User: Which surface does this 87-residue minibinder cover on its target, a bacterial DUF192 domain-containing protein?

Target: MARTPEAWRRGLGLREEGLEALLYLFPEATDAPFSAEGYRFPVVVAFLDGTLRVLQVKRLSPGEVYAPGTAYRGVLEVREGLLSLAPGDQVVS

Starting binder: SIEFVAFRMRLRRVESGGAITFEADAEAYLRRDDDDDDDPDRVDVTLRITKAAGVIRFTIEDDPDADPEDAEIRRAGLDFLDNPPAQ

The two are predicted to dock like this:
Amino acid sequence: MARTPEAWRRGLGLREEGLEALLYLFPEATDAPFSAEGYRFPVVVAFLDGTLRVLQVKRLSPGEVYAPGTAYRGVLEVREGLLSLAPGDQVVS
Amino acid sequence: SIEFVAFRMRLRRVESGGAITFEADAEAYLRRDDDDDDDPDRVDVTLRITKAAGVIRFTIEDDPDADPEDAEIRRAGLDFLDNPPAQ
Repeated sequence: MARTPEAWRRGLGLREEGLEALLYLFPEATDAPFSAEGYRFPVVVAFLDGTLRVLQVKRLSPGEVYAPGTAYRGVLEVREGLLSLAPGDQVVS
Repeated sequence: SIEFVAFRMRLRRVESGGAITFEADAEAYLRRDDDDDDDPDRVDVTLRITKAAGVIRFTIEDDPDADPEDAEIRRAGLDFLDNPPAQ
């Protein structure tokens, strides 16, 4: 049985001791609502386009579900306060 | 084909003057669409994360002693970050 892309991402969410950030890259564009269910703290989420540029940033409280209203190819999630994120930021390796 | 790549990170602040720098103990995940179980492949890596001038850089530290399967996962994660699918 296949999980949806958001179900896979959500399974890796920030619910365990010590985890404070997640970078997750989808195989295709998605518009699925983002869920912070069970998260241990507020997060700042950067929704990334196909070149890993930040399209939109949203602060989410634990348990909050948010629909960004646009397609995205990845997310960078960080515990609030650790790293500033803004539209136009570029993720590289 | 790759279904997803993910890095789950436990962050440590590293002093580096005025720039924000973290090291991270990270779990690197790679899943392919033809994998035959529900658990994605995982390898532990060390990352360095810096932000300057609107650029957030992730650097994965090499492990020359990694077995071939772990090295493949690490390399695929790097390739996906460097060359994400256009769509």

Expert: It covers two strands and their surroundings. The binder's first strand pairs with the target's strand from Glu20 to Leu25, and its fourth pairs with the target's Gln90 to Val92. Its side chains also reach the target's helical Trp8 and Leu12 and a loop carrying Glu16. Every structure and binding effect described here is computed, not measured.

User: With that binder as the template, what do Met9Lys, Ile56Asn and Pro85Trp do?

Expert: Predicted binding is far weaker. The mutant has no reliable placement on the target. In the template, Met9 lies against the target's Ala21, Leu22 and Leu23, while Ile56 pairs with the target's Gln90 and Val92. Charged or polar side chains probably suit these greasy strands poorly, though the bulky Trp85 could also contribute.

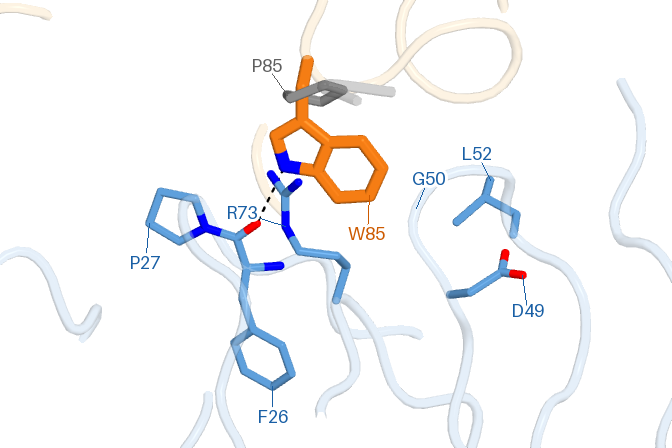
Pro85Trp near the target's Pro27, Leu52 and Arg73, with the old side chain gray, the new one orange and target residues blue. Only one of the repeated predictions is pictured each time, with dashes for its possible hydrogen bonds; some don't hold up in repeat predictions, and the text doesn't count them.

User: What about Asp33Ala, Phe80Tyr and Asp82Ala?

Expert: Predicted binding is improved, and this mutant becomes the template. Tyr80 keeps phenylalanine's contact with the target's Leu25 and adds contact with Phe26, including a hydrogen bond to its backbone. Ala82 gives up a hydrogen bond to the target's Ser93, and position 33 makes no lasting contact either way. The tyrosine is a plausible cause, but it is not tested alone.

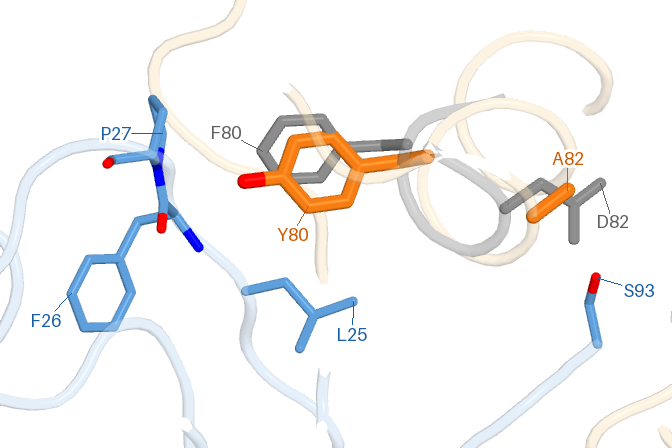
Phe80Tyr and Asp82Ala with the target's Leu25, Phe26 and Ser93.

User: And Phe4Val with Gln87Leu?

Expert: Computed binding goes down. Phe4 nestles among the target's Trp8, Leu12 and Tyr24, whereas the smaller valine only grazes Leu25. Leu87 extends its contacts from the target's Arg73 to Ala29 and Gly50, but Tyr80 loses its hydrogen bond. Removing the ring from an aromatic cluster may outweigh the added contacts.

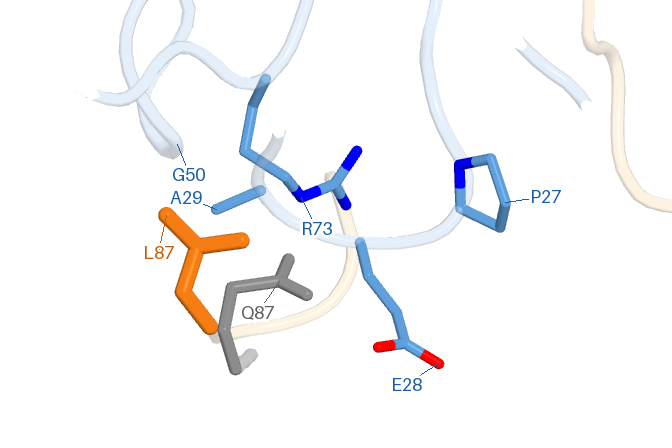
Gln87Leu beside the target's Ala29, Gly50 and Arg73.

User: How do Arg8Lys, Asp38Asn and Gln87Glu fare?

Expert: They give a predicted loss. Lys8 keeps the salt bridge to the target's Glu16 but lacks arginine's hydrogen bond to the Leu12 backbone. Glu87 only brushes the target's Arg73 despite their opposite charges, and position 38 stays marginal. Tyr80 also loses hold of the target's Phe26, so the cost may be spread over several places.

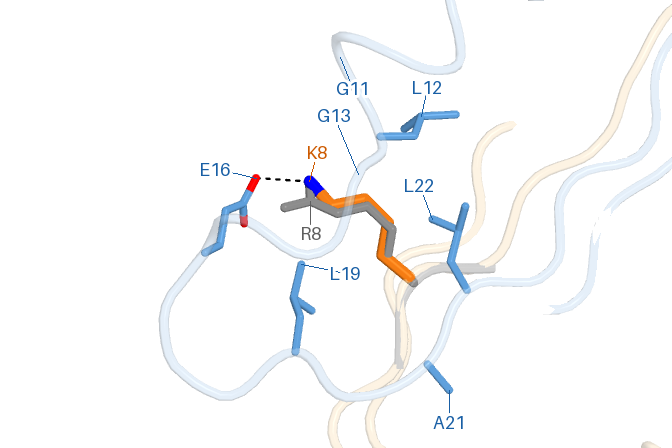
Arg8Lys among the target's Leu12, Glu16, Leu19 and Leu22.

User: What happens with Gly54Val and Phe58His?

Expert: This mutant is a much poorer predicted binder. No dependable bound arrangement emerges. In the template, Gly54 makes a backbone hydrogen bond with the target's Gln90, and Phe58 sits against the target's Leu23, Leu76 and Val91. Valine may crowd the backbone pairing, and histidine may be too polar for that hydrophobic patch.

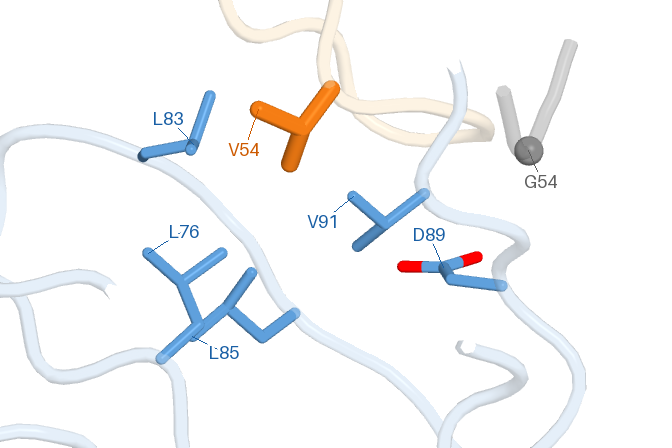
Gly54Val, laid onto the template's pose, near the target's Leu83, Leu85, Asp89 and Val91.

User: What do Arg8Val and Phe22Val do?

Expert: Predicted binding is sharply reduced. Val8 touches the target's Arg15, Leu19 and Leu22, but cannot form the salt bridge to Glu16 and no longer reaches Leu12. Val22 hardly meets the target's Leu82, on which phenylalanine rests. Shortening both side chains probably weakens two separate parts of the interface.

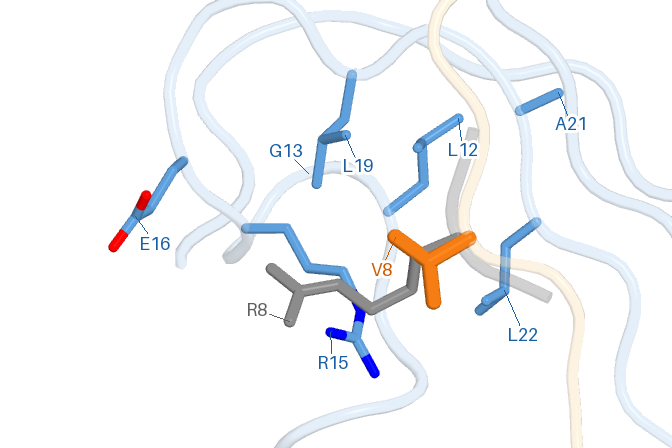
Arg8Val with the target's Leu12, Arg15, Glu16 and Leu19.

User: And Phe7Ile, Arg8Lys and Arg10Leu together?

Expert: The result is a large predicted loss. Ile7 preserves the pairing and side-chain contact with the target's Leu23. Both salt bridges to the target's Glu16 disappear, however: Lys8 now lies near the target's like-charged Arg15, and Leu10 retains only Gly18, losing the hydrogen bond to the Glu17 backbone. This suggests the acidic loop needs positively charged partners.

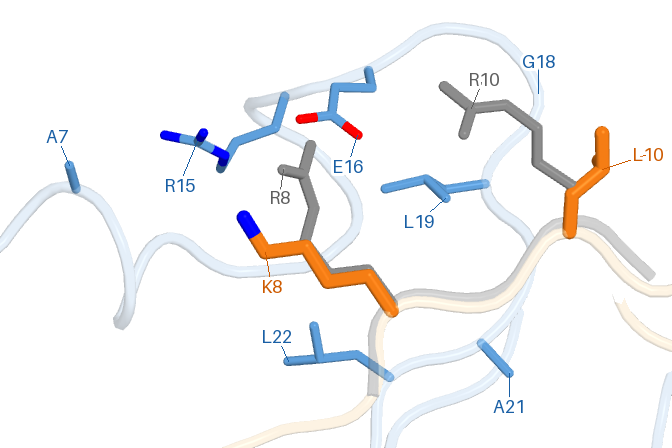
Arg8Lys and Arg10Leu near the target's Arg15, Glu16, Gly18 and Leu19.

User: How about Phe4Tyr, Asp38Phe and Ile56Val?

Expert: Predicted binding is weaker. Tyr4 keeps the target's Tyr24 but loses Trp8 and Leu12, and the binder's Arg31 also leaves Trp8. Phe38 only skims the target, while Val56 preserves isoleucine's backbone pairing and contact with the target's Val91. A looser fit around Trp8 may be responsible, though which substitution causes it is unclear.

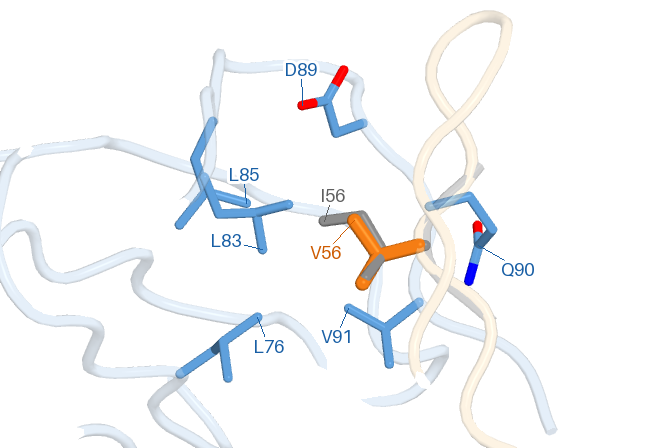
Ile56Val beside the target's Gln90 and Val91.

User: What comes of Ala6Tyr with Val55Asn?

Expert: Computed binding goes down steeply. Tyr6 keeps alanine's contact with the target's Tyr24 and adds Leu12, but the binder's Phe4 loses Tyr24 and its Arg8 loses Leu12. The large ring seems to displace its neighbors. Asn55 also gives up most of valine's hydrophobic contact with the target's Val92.

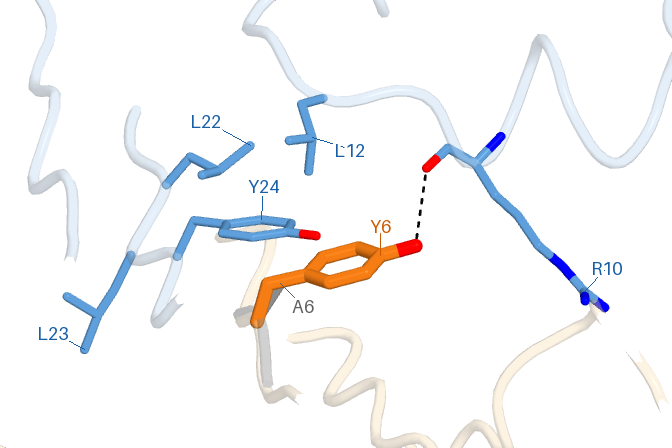
Ala6Tyr near the target's Leu12 and Tyr24.

User: And Ala6Asp, Arg31Lys and Pro85Leu?

Expert: Predicted binding is much weaker. Asp6 still touches the target's Tyr24, but Phe4 and Arg8 lose the same contacts as with tyrosine at position 6. That hints at a snug site tolerating neither bulk nor charge. Meanwhile, Lys31 drops arginine's contact with the target's Trp8, and Leu85 trades the target's Pro27 for Gly50.

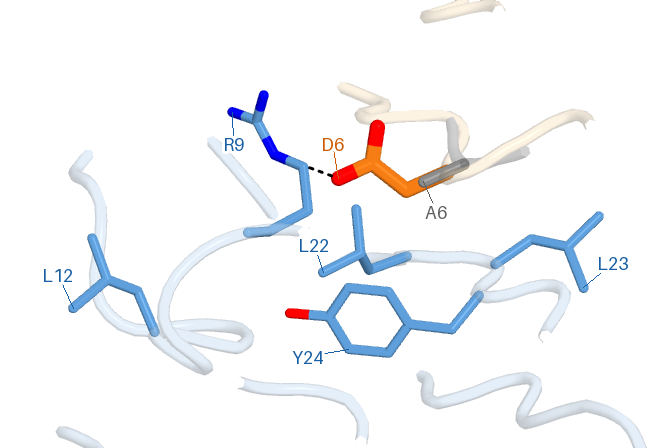
Ala6Asp with the target's Leu12, Leu22 and Tyr24.

User: What is the effect of Phe7Met, Arg10His and Pro84Leu?

Expert: They make a poorer predicted binder. His10 stays against the target's Gly18 and Leu19 but forfeits the Glu16 salt bridge and the Glu17 hydrogen bond. Met7 keeps only its backbone pairing with the target's Leu23, and Phe4 slips away from the target's Trp8 and Tyr24. Leu84 touches the target's Gly50 as well as Leu52, apparently too little to compensate.

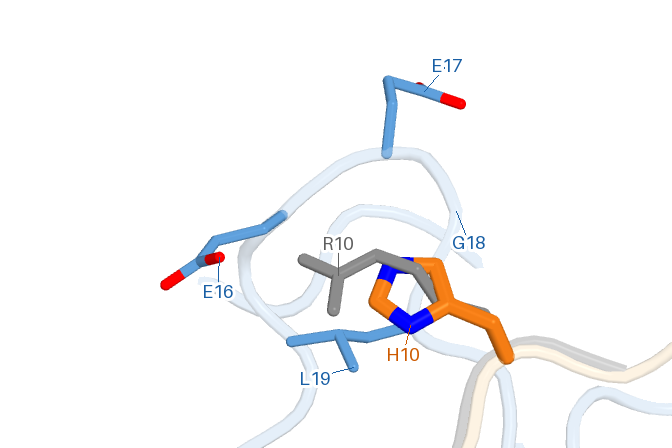
Arg10His beside the target's loop from Glu16 to Leu19.

User: What about Phe4Tyr with Gln87Ala?

Expert: Predicted binding is essentially unchanged, and the template stays. Here Tyr4 keeps the target's Trp8, Leu12 and Tyr24, so tyrosine can fit, and the earlier loss with it may depend on its companion substitutions. Ala87 has only a faint contact with the target's Arg73, suggesting that glutamine contributes little.

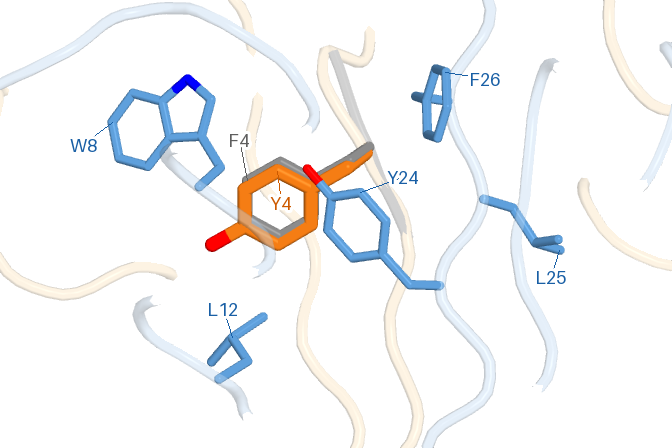
Phe4Tyr among the target's Trp8, Leu12 and Tyr24.

User: How do Lys51Pro, Ile56Arg and Leu78Ala fare?

Expert: Predicted binding is greatly reduced. The binder shifts on the target, and Pro51 loses all that lysine provides: contact with the target's Leu83, hydrogen bonds to Ser84 and a salt bridge to Asp89. Proline may also distort its own strand. Arg56 keeps the backbone pairing and bonds to the target's Ser84 backbone, but leaves Val91. Ala78 loses only a glancing touch on the target's Ser93.

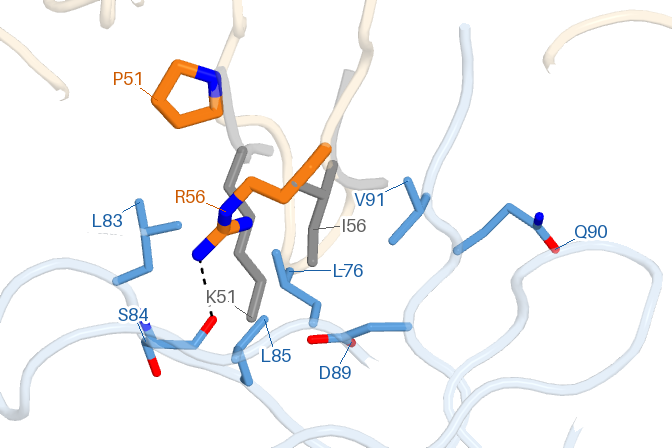
Ile56Arg and Lys51Pro near the target's Leu83, Ser84, Asp89 and Val91.

User: And Asp67Ser with Gly77Ala?

Expert: Predicted binding is stronger, so this mutant becomes the template. Neither position has a persistent target contact before or after, so direct contacts do not explain the gain. Alanine may steady the binder's helix, as it often does in place of glycine. The binder's Glu27 also no longer sits close to the target's like-charged Glu16, although that happens in some weaker mutants too.

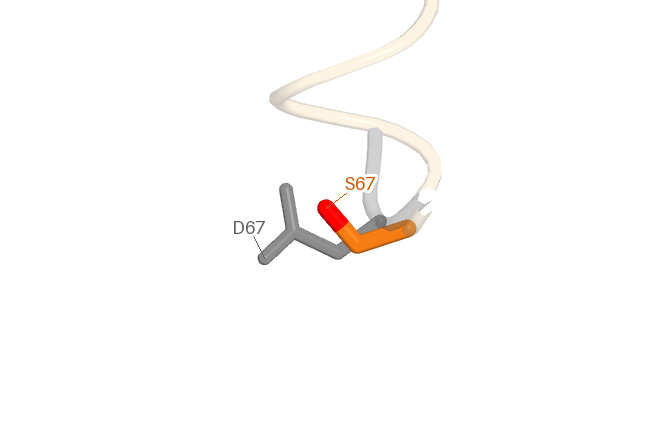
Asp67Ser, with no target residue close enough to be drawn.

User: What do Thr21Val, Tyr29Phe and Asp37Gly do?

Expert: Computed binding holds about level, and they are not carried forward. Phe29 rests on the target's Leu12 just as tyrosine does, so the hydroxyl seems dispensable. Position 21 stays clear of the target, and Gly37 only grazes the target's Trp8.

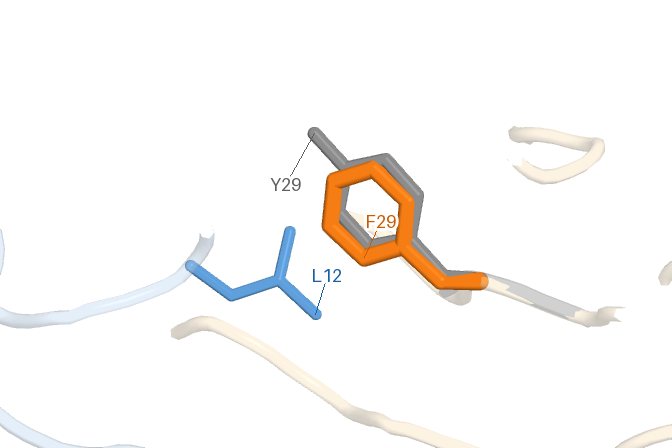
Tyr29Phe against the target's Leu12.

User: And Ile20Thr with Tyr29Phe?

Expert: There is no clear predicted gain or loss, so the template is retained. Thr20 keeps isoleucine's contact with the target's Leu83, and Phe29 again meets the target's Leu12. As in the previous mutant, Arg8 loses its hydrogen bond to the Leu12 backbone, so that bond alone appears not to be decisive.

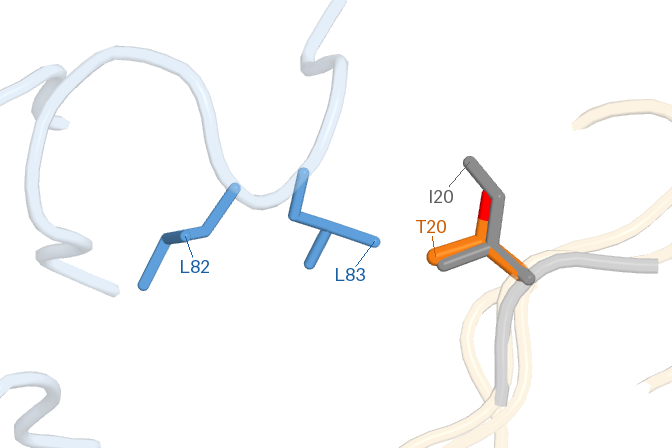
Ile20Thr beside the target's Leu82 and Leu83.

User: Which design is best overall?

Expert: The best predicted binder carries Asp33Ala, Asp67Ser, Gly77Ala, Phe80Tyr and Asp82Ala. It improves on the start, and its interface is modelled with confidence.

Final binder: SIEFVAFRMRLRRVESGGAITFEADAEAYLRRADDDDDDPDRVDVTLRITKAAGVIRFTIEDDPDASPEDAEIRRAALDYLANPPAQ

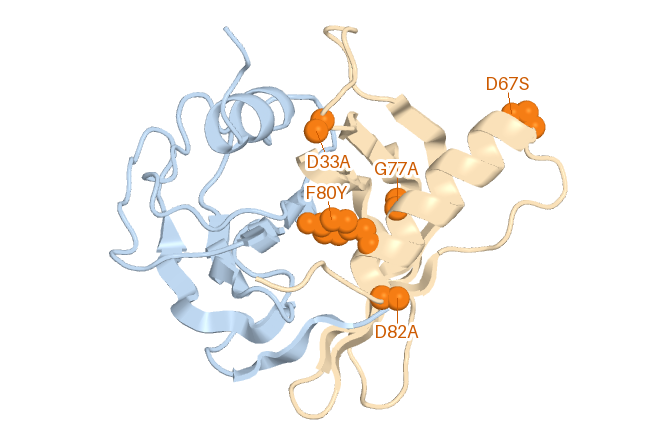
The final complex, with the target pale blue, the binder pale orange and side chains that differ from the start as orange spheres.

User: What does this target want from a binder?

Expert: The predictions favor backbone pairing with both target strands, supported by hydrophobic side chains at binder positions 7, 9, 55, 56 and 58, with glycine at 54. They favor an aromatic ring at binder position 4 and a small alanine at 6, beside the target's Tyr24. Arginines at binder positions 8 and 10 complement the target's Glu16, and Lys51 serves the target's Ser84 and Asp89.

Around that core, the favored binder has Phe22 against the target's Leu82, either tyrosine or phenylalanine at 29, Tyr80 reaching the target's Phe26, and Ala77 in its helix. Because substitutions come in groups, each individual preference is an inference. The predictions argue against polar groups on the hydrophobic strand faces, bulk or charge at position 6, smaller side chains at 4 and 22, and removing the positive charges that face Glu16 and Asp89.